A tyrosine on a beta strand, just ahead of a loop bearing an asparagine and an arginine, marks this site on a bacterial ACT domain-containing protein. The binder is an antibody Fv. All structures and outcomes here are computed predictions, untested by experiment.

Target: MAKAKKAKQLFFMIPDKAGLLDTVTAALAAAKVNISAICAYGMNRQATFMMTTSSNAKAKKALAKDKIRAKEYDVIVVEMSNKPGALQKVARRIGEAKINIKYMYGTPGAGKSATCVFSTSNDAKAIRLINK

Starting binder: VH: EVKLVESGGGLVQPGGSLRLACATSGFDPDVDLISWVRQPPGKALEWLGFILKMFEDITTEYSASVKGRFTISRDNSQSSLYLQMNTLRAEDSATYYCARLPVFPPTPQSYWGQGTLVTVSA VL: DIVMTQSPSSLAVSAGEKVTMNCKSSQSVLDSLSGKNLLAWYQQKPGQSPKLLIYWASTRASGVPDRFTGSGSGTDFALTISSVQAEDLAVYYCKQAKGLTTFGGGTKLEIK

Predicted structure:
């Protein structure tokens, strides 16, 4: 049911200004890069973006045209059914193994599946447990 | 294993200068955001400013209370941070902390040093 | 700058009692990009560095007991301790990060 794999999350922080989300998403759209999950927020006059994409290489190139340099971090991408309790089952498996979830975010799918991104204290073990 | 250790506090005369250091370890070499926060004895915490490193890009911001008098910088190794304090006043007497305040979601944790005491007295 | 006002400045209660302390911001701390209130609560025990309790107004940090509850939105926020323990003796600070970070003046909690 749930399927987990290693992935690289893009991360960048830049000065916050009006229209920044539009600028970022437009740059990726123009490069034909799909965003599979995104988390963005403003804090201390800085905007933070985290996302998984269909091609990080193309995304980084597109962002560089706007003078945005992104860092990649190791994460787990988990595809699961878009049913009640699907996320709770994944979180329970990780928690029972005493693996700490550092953070997560997700995109509820319009279709039959949802994508969640996890950063954990032991990603390799978490993947094995989720894929059982 | 994020760790921050402040040093350089001490007794200084009004109008003098002092440079505090913050030794960091366990931080990402390409990205960090570190704040300085002070607390006068028996009083509230006061955020002073931050230094953000995003690869080669360095951004600083300061509270109005210290802007123009205090400067946050990094050394060439980029494993240590500094707070240069100029034109010190009695009201600058405080324990000074360097801290990584939460940048959620990638770091929902906060990390603080133990603090270093600065006393400004005539 | 966003001014944070905490009340009361101090209070004393017996162990097991419920306490609520308040934090008011001079402006909304809602981040339109995330939809989150950028409001945190810190606990500072005597002689210690501050410790994060609550972020996003109501989310407990890892390892924080569930007797600590954050609530509120916009400009009005509260921290509730449902059954105060002896180890909760501390000063509690609210902090916003919508603008440049500012702390409230603190609420000192004493245990009788």
């Amino acid at each position: 049911m749930a399927k987990a794999k290693k992935a690289k999350q893009l991360f960048f922080m830049i000065p916050d200004k009006a229209g920044l989300l539009d600028t970022v998403t437009a740059a990726l759209a123009a490069a034909k890069v799909n965003i599979s999950a995104i988390c963005a927020y403003g804090m201390n006059r800085q905007a933070t973006f985290m996302m998984t994409t269909s091609s990080n290489a193309k995304a980084k190139k597109a962002l560089a045209k706007d003078k945005i340099r992104a860092k990649e971090y190791d994460v787990i991408v988990v595809e699961m059914s878009n049913k009640p309790g699907a996320l709770q089952k994944v979180a329970r498996r990780i928690g029972e193994a005493k693996i700490n979830i550092k953070y997560m975010y997700g995109t509820p799918g319009a279709g039959k599946s949802a994508t969640c991104v996890f950063s954990t204290s032991n990603d390799a073990k978490a993947i094995r447990l989720i894929n059982k | 294993e994020v760790k921050l250790v402040e040093s350089g506090g001490g007794l200084v005369q009004p109008g003098g200068s002092l440079r505090l250091a913050c030794a960091t370890s366990g931080f990402d070499p390409d990205v960090d955001l570190i704040s300085w926060v002070r607390q006068p004895p028996g009083k509230a915490l006061e955020w002073l400013g931050f230094i953000l490193k995003m690869f080669e890009d360095i951004t600083t911001e300061y509270s109005a209370s210290v802007k123009g008098r205090f400067t946050i910088s990094r050394d060439n190794s980029q494993s240590s941070l500094y707070l240069q304090m100029n034109t010190l006043r009695a009201e600058d007497s405080a324990t000074y902390y360097c801290a990584r305040l939460p940048v959620f979601p990638p770091t929902p944790q906060s990390y603080w040093g133990q603090g270093t005491l600065v006393t400004v007295s005539a | 700058d966003i001014v944070m006002t905490q009340s009361p400045s101090s209070l004393a209660v017996s162990a097991g009692e419920k306490v609520t302390m308040n934090c008011k911001s001079s402006q909304s701390v809602l981040d339109s990009l995330s939809g989150k209130n950028l409001l945190a609560w810190y606990q500072q025990k005597p002689g210690q560095s501050p410790k994060l309790l609550i972020y996003w107004a109501s989310t407990r940090a890892s390892g924080v007991p569930d007797r600590f509850t954050g609530s509120g939105s916009g400009t009005d926020f509260a921290l509730t301790i449902s059954s105060v323990q002896a180890e909760d003796l501390a000063v509690y600070y609210c902090k916003q990060a919508k603008g440049l970070t500012t702390f409230g003046g603190g609420t000192k909690l004493e245990i009788k």

Binder residues are labelled heavy or light and numbered sequentially along each chain; unlabelled residues belong to the target. Each round mutates the template, the best design so far, and is judged against it.

Round 1 makes light L100W in CDR-L3, where the leucine rests against Arg45. Is this version predicted to be a better binder than the template?

Result: No, they are on par, and the template stays. The tryptophan reaches Asn44 as well as Arg45, but losses elsewhere, including a hydrogen bond to Tyr41, may cancel any benefit.

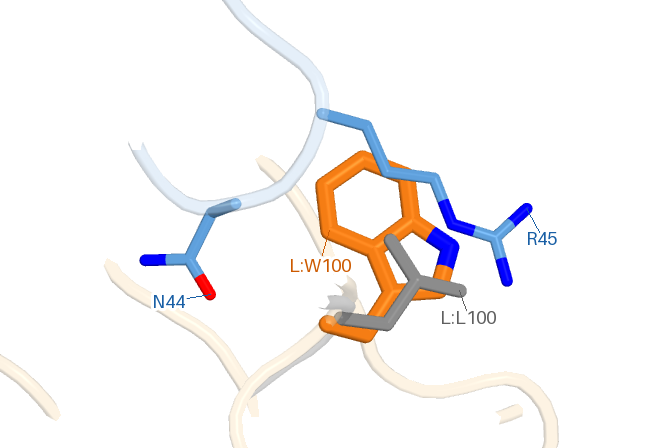
Light L100W beside Asn44 and Arg45, with the old side chain gray, the new one orange and target residues blue. Throughout, dashed lines are the polar contacts of just the one model drawn; the text counts only contacts that most of the models share.

In round 2, heavy P105F replaces a CDR-H3 proline touching Cys39, Tyr41, Met50 and Tyr103. Does the variant hold the target more tightly?

Result: As modelled, yes, and it becomes the template. The phenylalanine meets the same residues, probably filling this aromatic and sulfur-rich patch more fully. The binder shifts, and heavy Asp30 trades its salt bridge with Lys71 for one with Lys102.

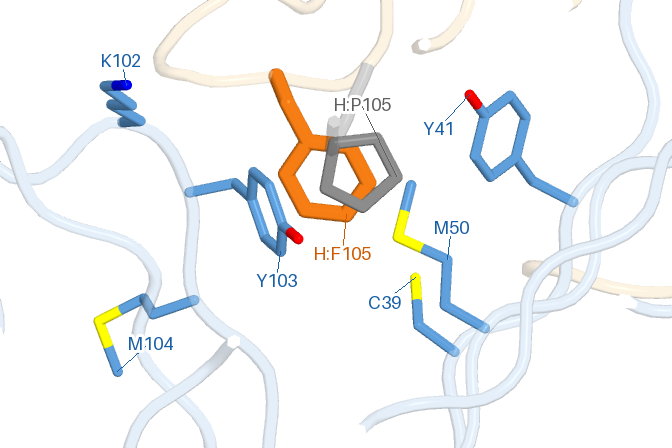
Heavy P105F among Cys39, Tyr41, Met50 and Tyr103.

Round 3 pairs heavy E56F in CDR-H2 with light D31R in CDR-L1. The glutamate grazes Lys71 and Tyr73; the aspartate, near Asp16, touches Tyr41 and hydrogen-bonds to the Gly42 backbone. What do these mutations do to binding?

Result: They greatly weaken predicted binding and are dropped. The binder cannot be placed reliably, so contacts offer no explanation.

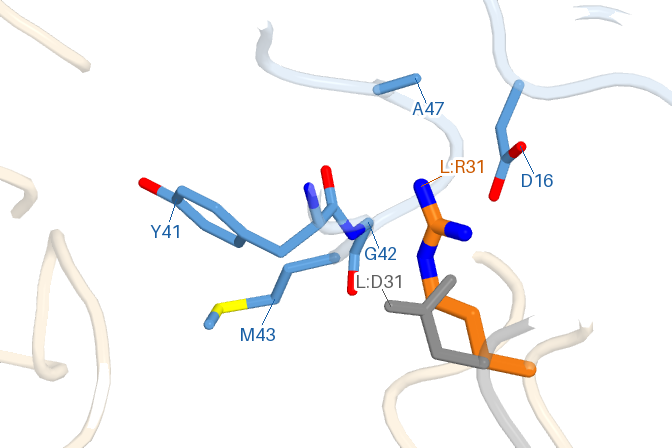
Light D31R near Asp16, Tyr41 and Gly42.

For round 4, assume heavy F105E replaces the ring lying against Cys39, Tyr41, Met50 and Tyr103. Is binding predicted to drop?

Result: Yes, sharply, so phenylalanine stays. The glutamate only brushes Tyr41, and the binder moves. A charge is probably costly to bury in this largely nonpolar patch.

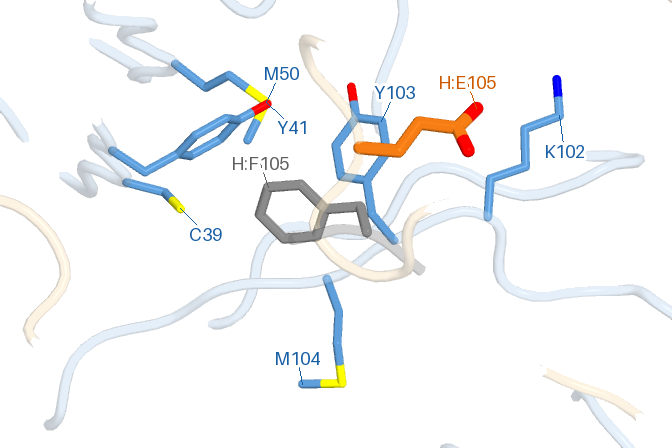
Heavy F105E with Cys39, Tyr41, Met50 and Tyr103.

Round 5 combines heavy F50L and heavy D57G in CDR-H2, where the phenylalanine touches Asn44 and the aspartate forms a salt bridge with Lys71. Should we expect a better binder?

Result: No, a poorer one is predicted, and neither mutation is kept. Leucine still touches Asn44, but glycine makes no lasting contact. The lost bridge or a floppier loop could be responsible, though neither mutation is tested alone.

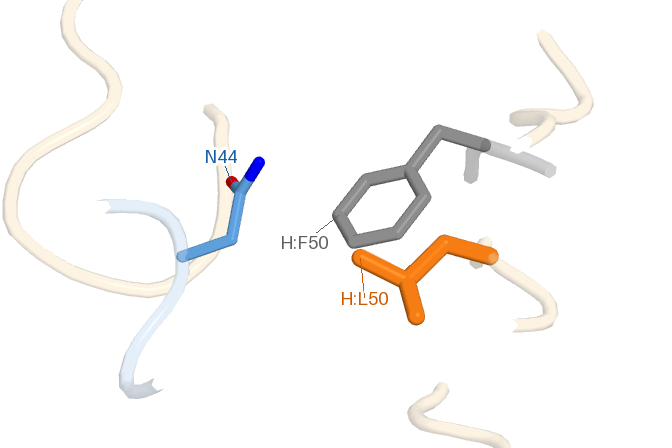
Heavy F50L beside Asn44.

Round 6 introduces heavy F104Y, at a CDR-H3 ring touching Tyr41, and light L100D, at the leucine against Arg45. Does this variant grip more tightly?

Result: Yes, by prediction, and both mutations enter the template. The tyrosine touches Cys39 as well as Tyr41, while the aspartate forms a salt bridge with Arg45, a plausible source of the gain. Heavy Asp28 also picks up bonds to Asn100 and Lys102.

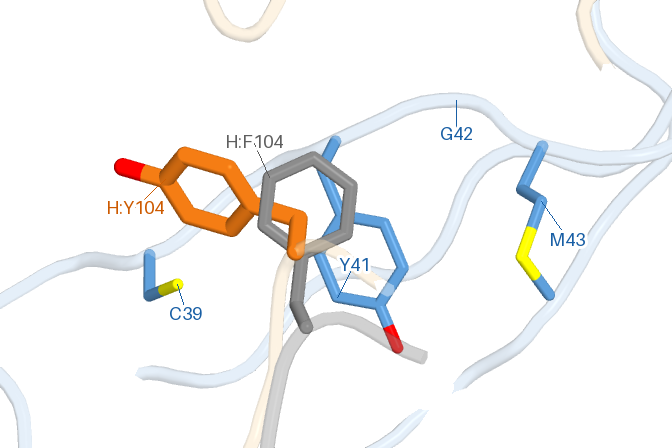
Heavy F104Y near Cys39 and Tyr41.

Round 7 reverts the aspartate paired with Arg45, through light D100L alone. What does that do to binding?

Result: Computed binding weakens greatly, so aspartate stays. Leucine touches Arg45 but cannot complement its charge, and the binder shifts, taking heavy Asp28 from Lys102 back to Lys71. The Arg45 bridge seems to help set the binder's orientation.

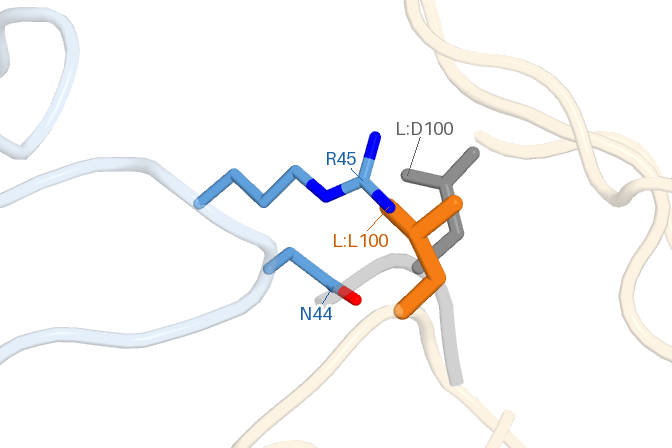
Light D100L beside Asn44 and Arg45.

In round 8, suppose heavy F105P restores proline where the ring now contacts Tyr41, Met50, Tyr103, Met104 and Tyr105. Is binding predicted to fall?

Result: Yes, steeply, and the template stands. In a shifted pose, proline touches Cys39, Tyr41 and Met50 but misses Tyr103 through Tyr105. The phenylalanine's longer reach appears to matter.

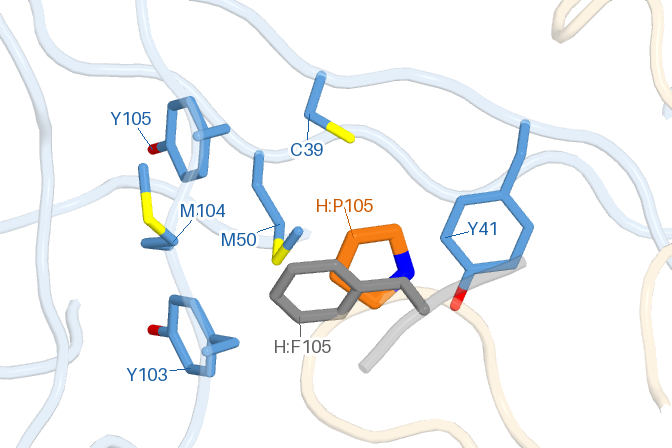
Heavy F105P with Tyr41, Met50, Tyr103 and Tyr105.

Round 9 makes light D31F and light G99L. The aspartate hydrogen-bonds to the Gly42 backbone, and the CDR-L3 glycine's backbone bonds to Asn44. Is this a better binder than the template?

Result: No, it is predicted to be far poorer and is discarded. Leucine keeps the Asn44 bond and adds Arg45. Phenylalanine spreads across Asp16, Ala40, Tyr41, Gly42 and Ala47, but loses the hydrogen bond, and the pose changes. Broader contact may not replace that polar anchor, though either mutation could be at fault.

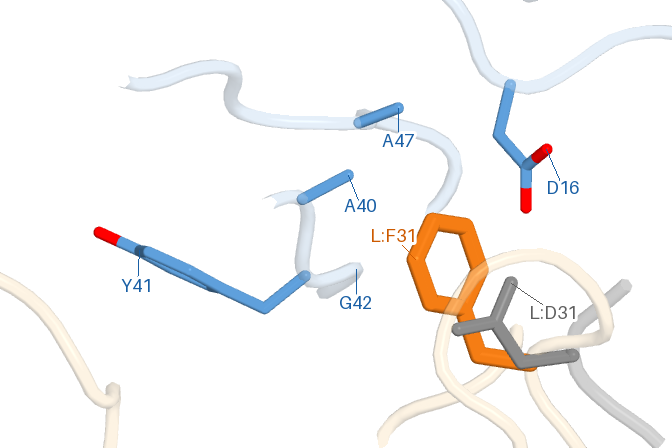
Light D31F with Asp16, Ala40, Tyr41, Gly42 and Ala47.

In round 10, heavy Y104F removes the hydroxyl from the ring against Cys39 and Tyr41. Does the variant hold on more tightly?

Result: Seemingly not; its modelled grip stays similar, and tyrosine remains. Phenylalanine makes the same contacts, suggesting that the hydroxyl adds little and that light Asp100 drives the gain in round 6.

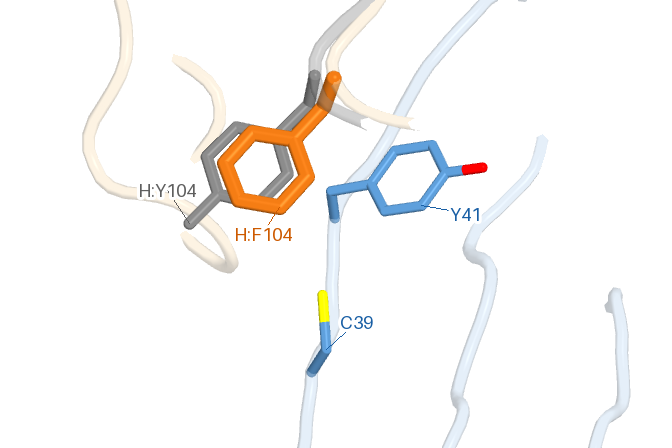
Heavy Y104F beside Cys39 and Tyr41.

Round 11 joins heavy P29F, at a CDR-H1 proline skimming Lys102, with light D31S, at the aspartate bonded to Gly42. What happens to binding?

Result: It is predicted to weaken greatly, and both are dropped. Neither new residue keeps steady contact, and Tyr41 parts from heavy Tyr104 and light Ser34. Losing the Gly42 bond may again matter, but so may losing the proline's stiffness.

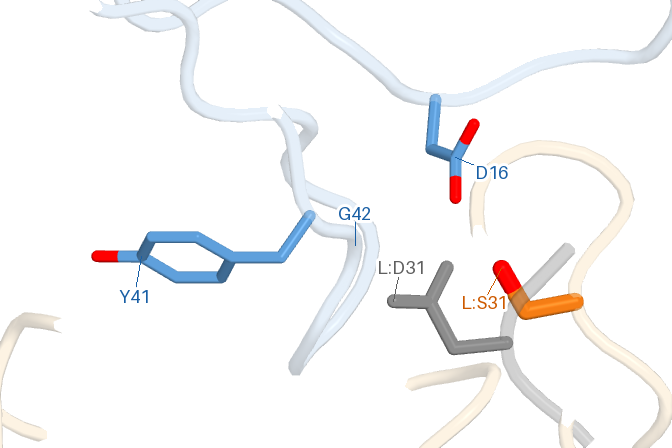
Light D31S near Asp16, Tyr41 and Gly42.

For round 12, assume heavy D57F and light D100L arrive together. The heavy aspartate bonds to Lys71 and Tyr73, the light one to Arg45. Is binding predicted to drop?

Result: Yes, so the template is unchanged. Both salt bridges go, while the phenylalanine lies against Phe11, Phe12, Met13 and Lys71. The drop is milder than with light D100L alone, hinting that the ring partly compensates.

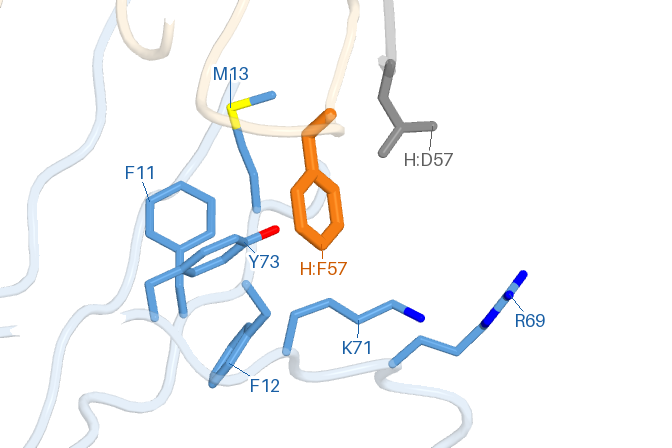
Heavy D57F near Phe11, Met13 and Lys71, with the old binder overlaid on the new pose.

Round 13 makes light L33V and light S34E in CDR-L1. The leucine touches Ala40, Tyr41, Ala47 and Phe49, and the serine touches Tyr41. Is this version expected to bind better?

Result: No, it is a far poorer binder in the prediction and is set aside. Valine scarcely reaches Ala40, and the binder shifts, although glutamate meets Cys39 and Tyr41 and bonds to the Ala40 backbone. Lost hydrophobic contact is a likely cause, but the added charge may contribute.

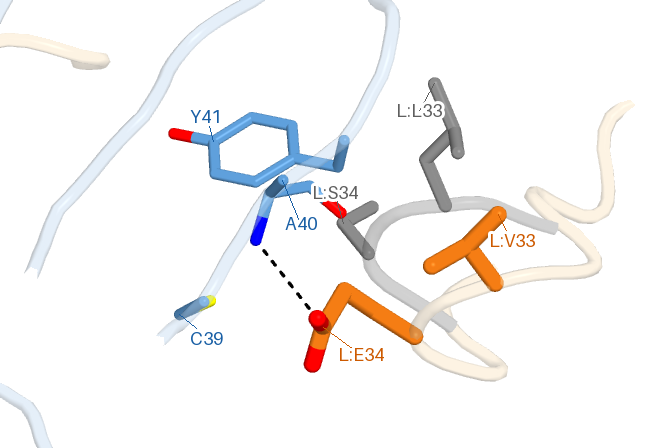
Light L33V and light S34E beside Cys39, Ala40 and Tyr41.

Round 14 brings heavy M54F and heavy D57F to CDR-H2. The methionine contacts Phe11, Tyr73 and Tyr103; the aspartate bonds to Lys71 and Tyr73. Does the variant hold the target more firmly?

Result: As computed, yes, and it becomes the template. Heavy Phe54 keeps the methionine's partners and adds Met50, heavy Phe57 covers Phe11 and Met13, and heavy Glu56 takes over the Lys71 bridge. Together the rings probably bury more nonpolar strand surface.

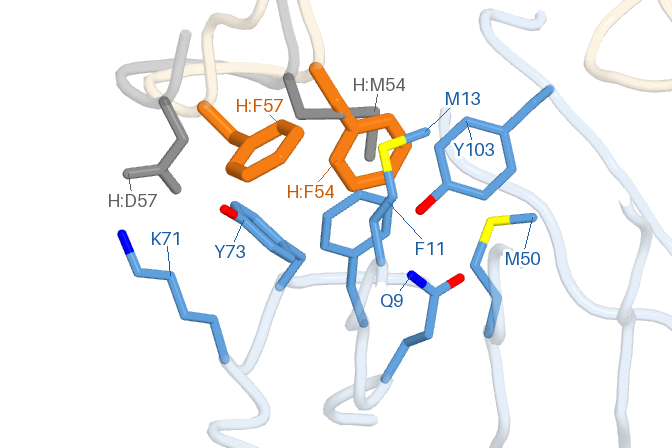
Heavy M54F and heavy D57F with Phe11, Met13, Met50, Tyr73 and Tyr103.

Round 15 makes heavy F55R, at a CDR-H2 ring against Tyr73, Lys102 and Tyr103, and heavy F57V, at the ring on Phe11 and Met13. What does the pair do to binding?

Result: It weakens predicted binding and is not kept. Arginine retains Tyr73 and hydrogen-bonds to Ser119 and the Asp74 backbone, but leaves Lys102 and Tyr103; valine touches only Lys71. The new bonds apparently do not repay the lost aromatic contact.

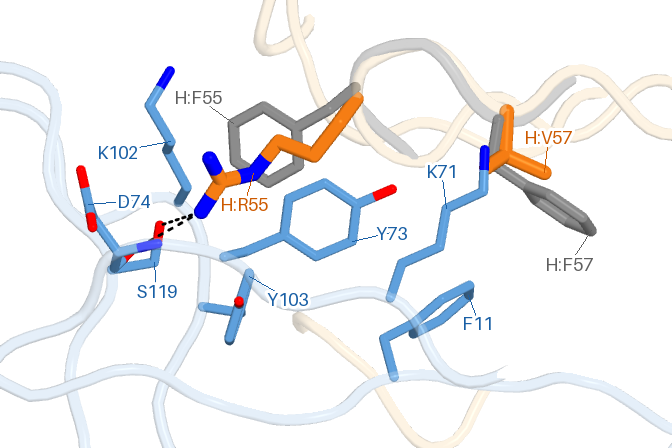
Heavy F55R and heavy F57V with Lys71, Tyr73, Asp74 and Ser119.

The best design comes from round 14 and is predicted to bind far better than the start. It carries heavy M54F, D57F, F104Y and P105F, plus light L100D.

Final binder: VH: EVKLVESGGGLVQPGGSLRLACATSGFDPDVDLISWVRQPPGKALEWLGFILKFFEFITTEYSASVKGRFTISRDNSQSSLYLQMNTLRAEDSATYYCARLPVYFPTPQSYWGQGTLVTVSA VL: DIVMTQSPSSLAVSAGEKVTMNCKSSQSVLDSLSGKNLLAWYQQKPGQSPKLLIYWASTRASGVPDRFTGSGSGTDFALTISSVQAEDLAVYYCKQAKGDTTFGGGTKLEIK

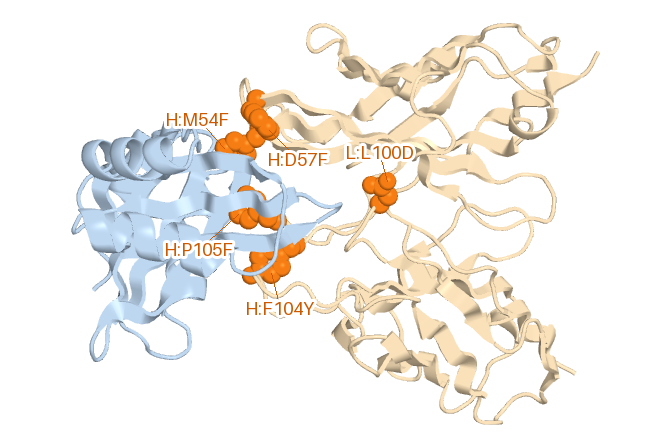
The final complex, with the target pale blue, the binder pale orange and side chains changed from the start as orange spheres.

For this target, the predictions most clearly favor phenylalanine at heavy 105, against Tyr41, Met50 and Tyr103, and aspartate at light 100, opposite Arg45. At heavy 104, phenylalanine and tyrosine serve about equally.

On the less direct evidence of paired mutations, they also favor aromatic rings at heavy 54, 55 and 57, covering Phe11, Met13, Tyr73 and Tyr103, along with leucine at light 33 and aspartate at light 31, despite nearby Asp16. Heavy Asp28 and heavy Asp30 pairing with Lys102, and CDR-L3 hydrogen bonds to Asn44, add polar support in the modelled interface. The predictions argue against glutamate or proline at heavy 105, against shrinking hydrophobic side chains that already fit, and against trading the light chain's aspartate anchors for nonpolar bulk.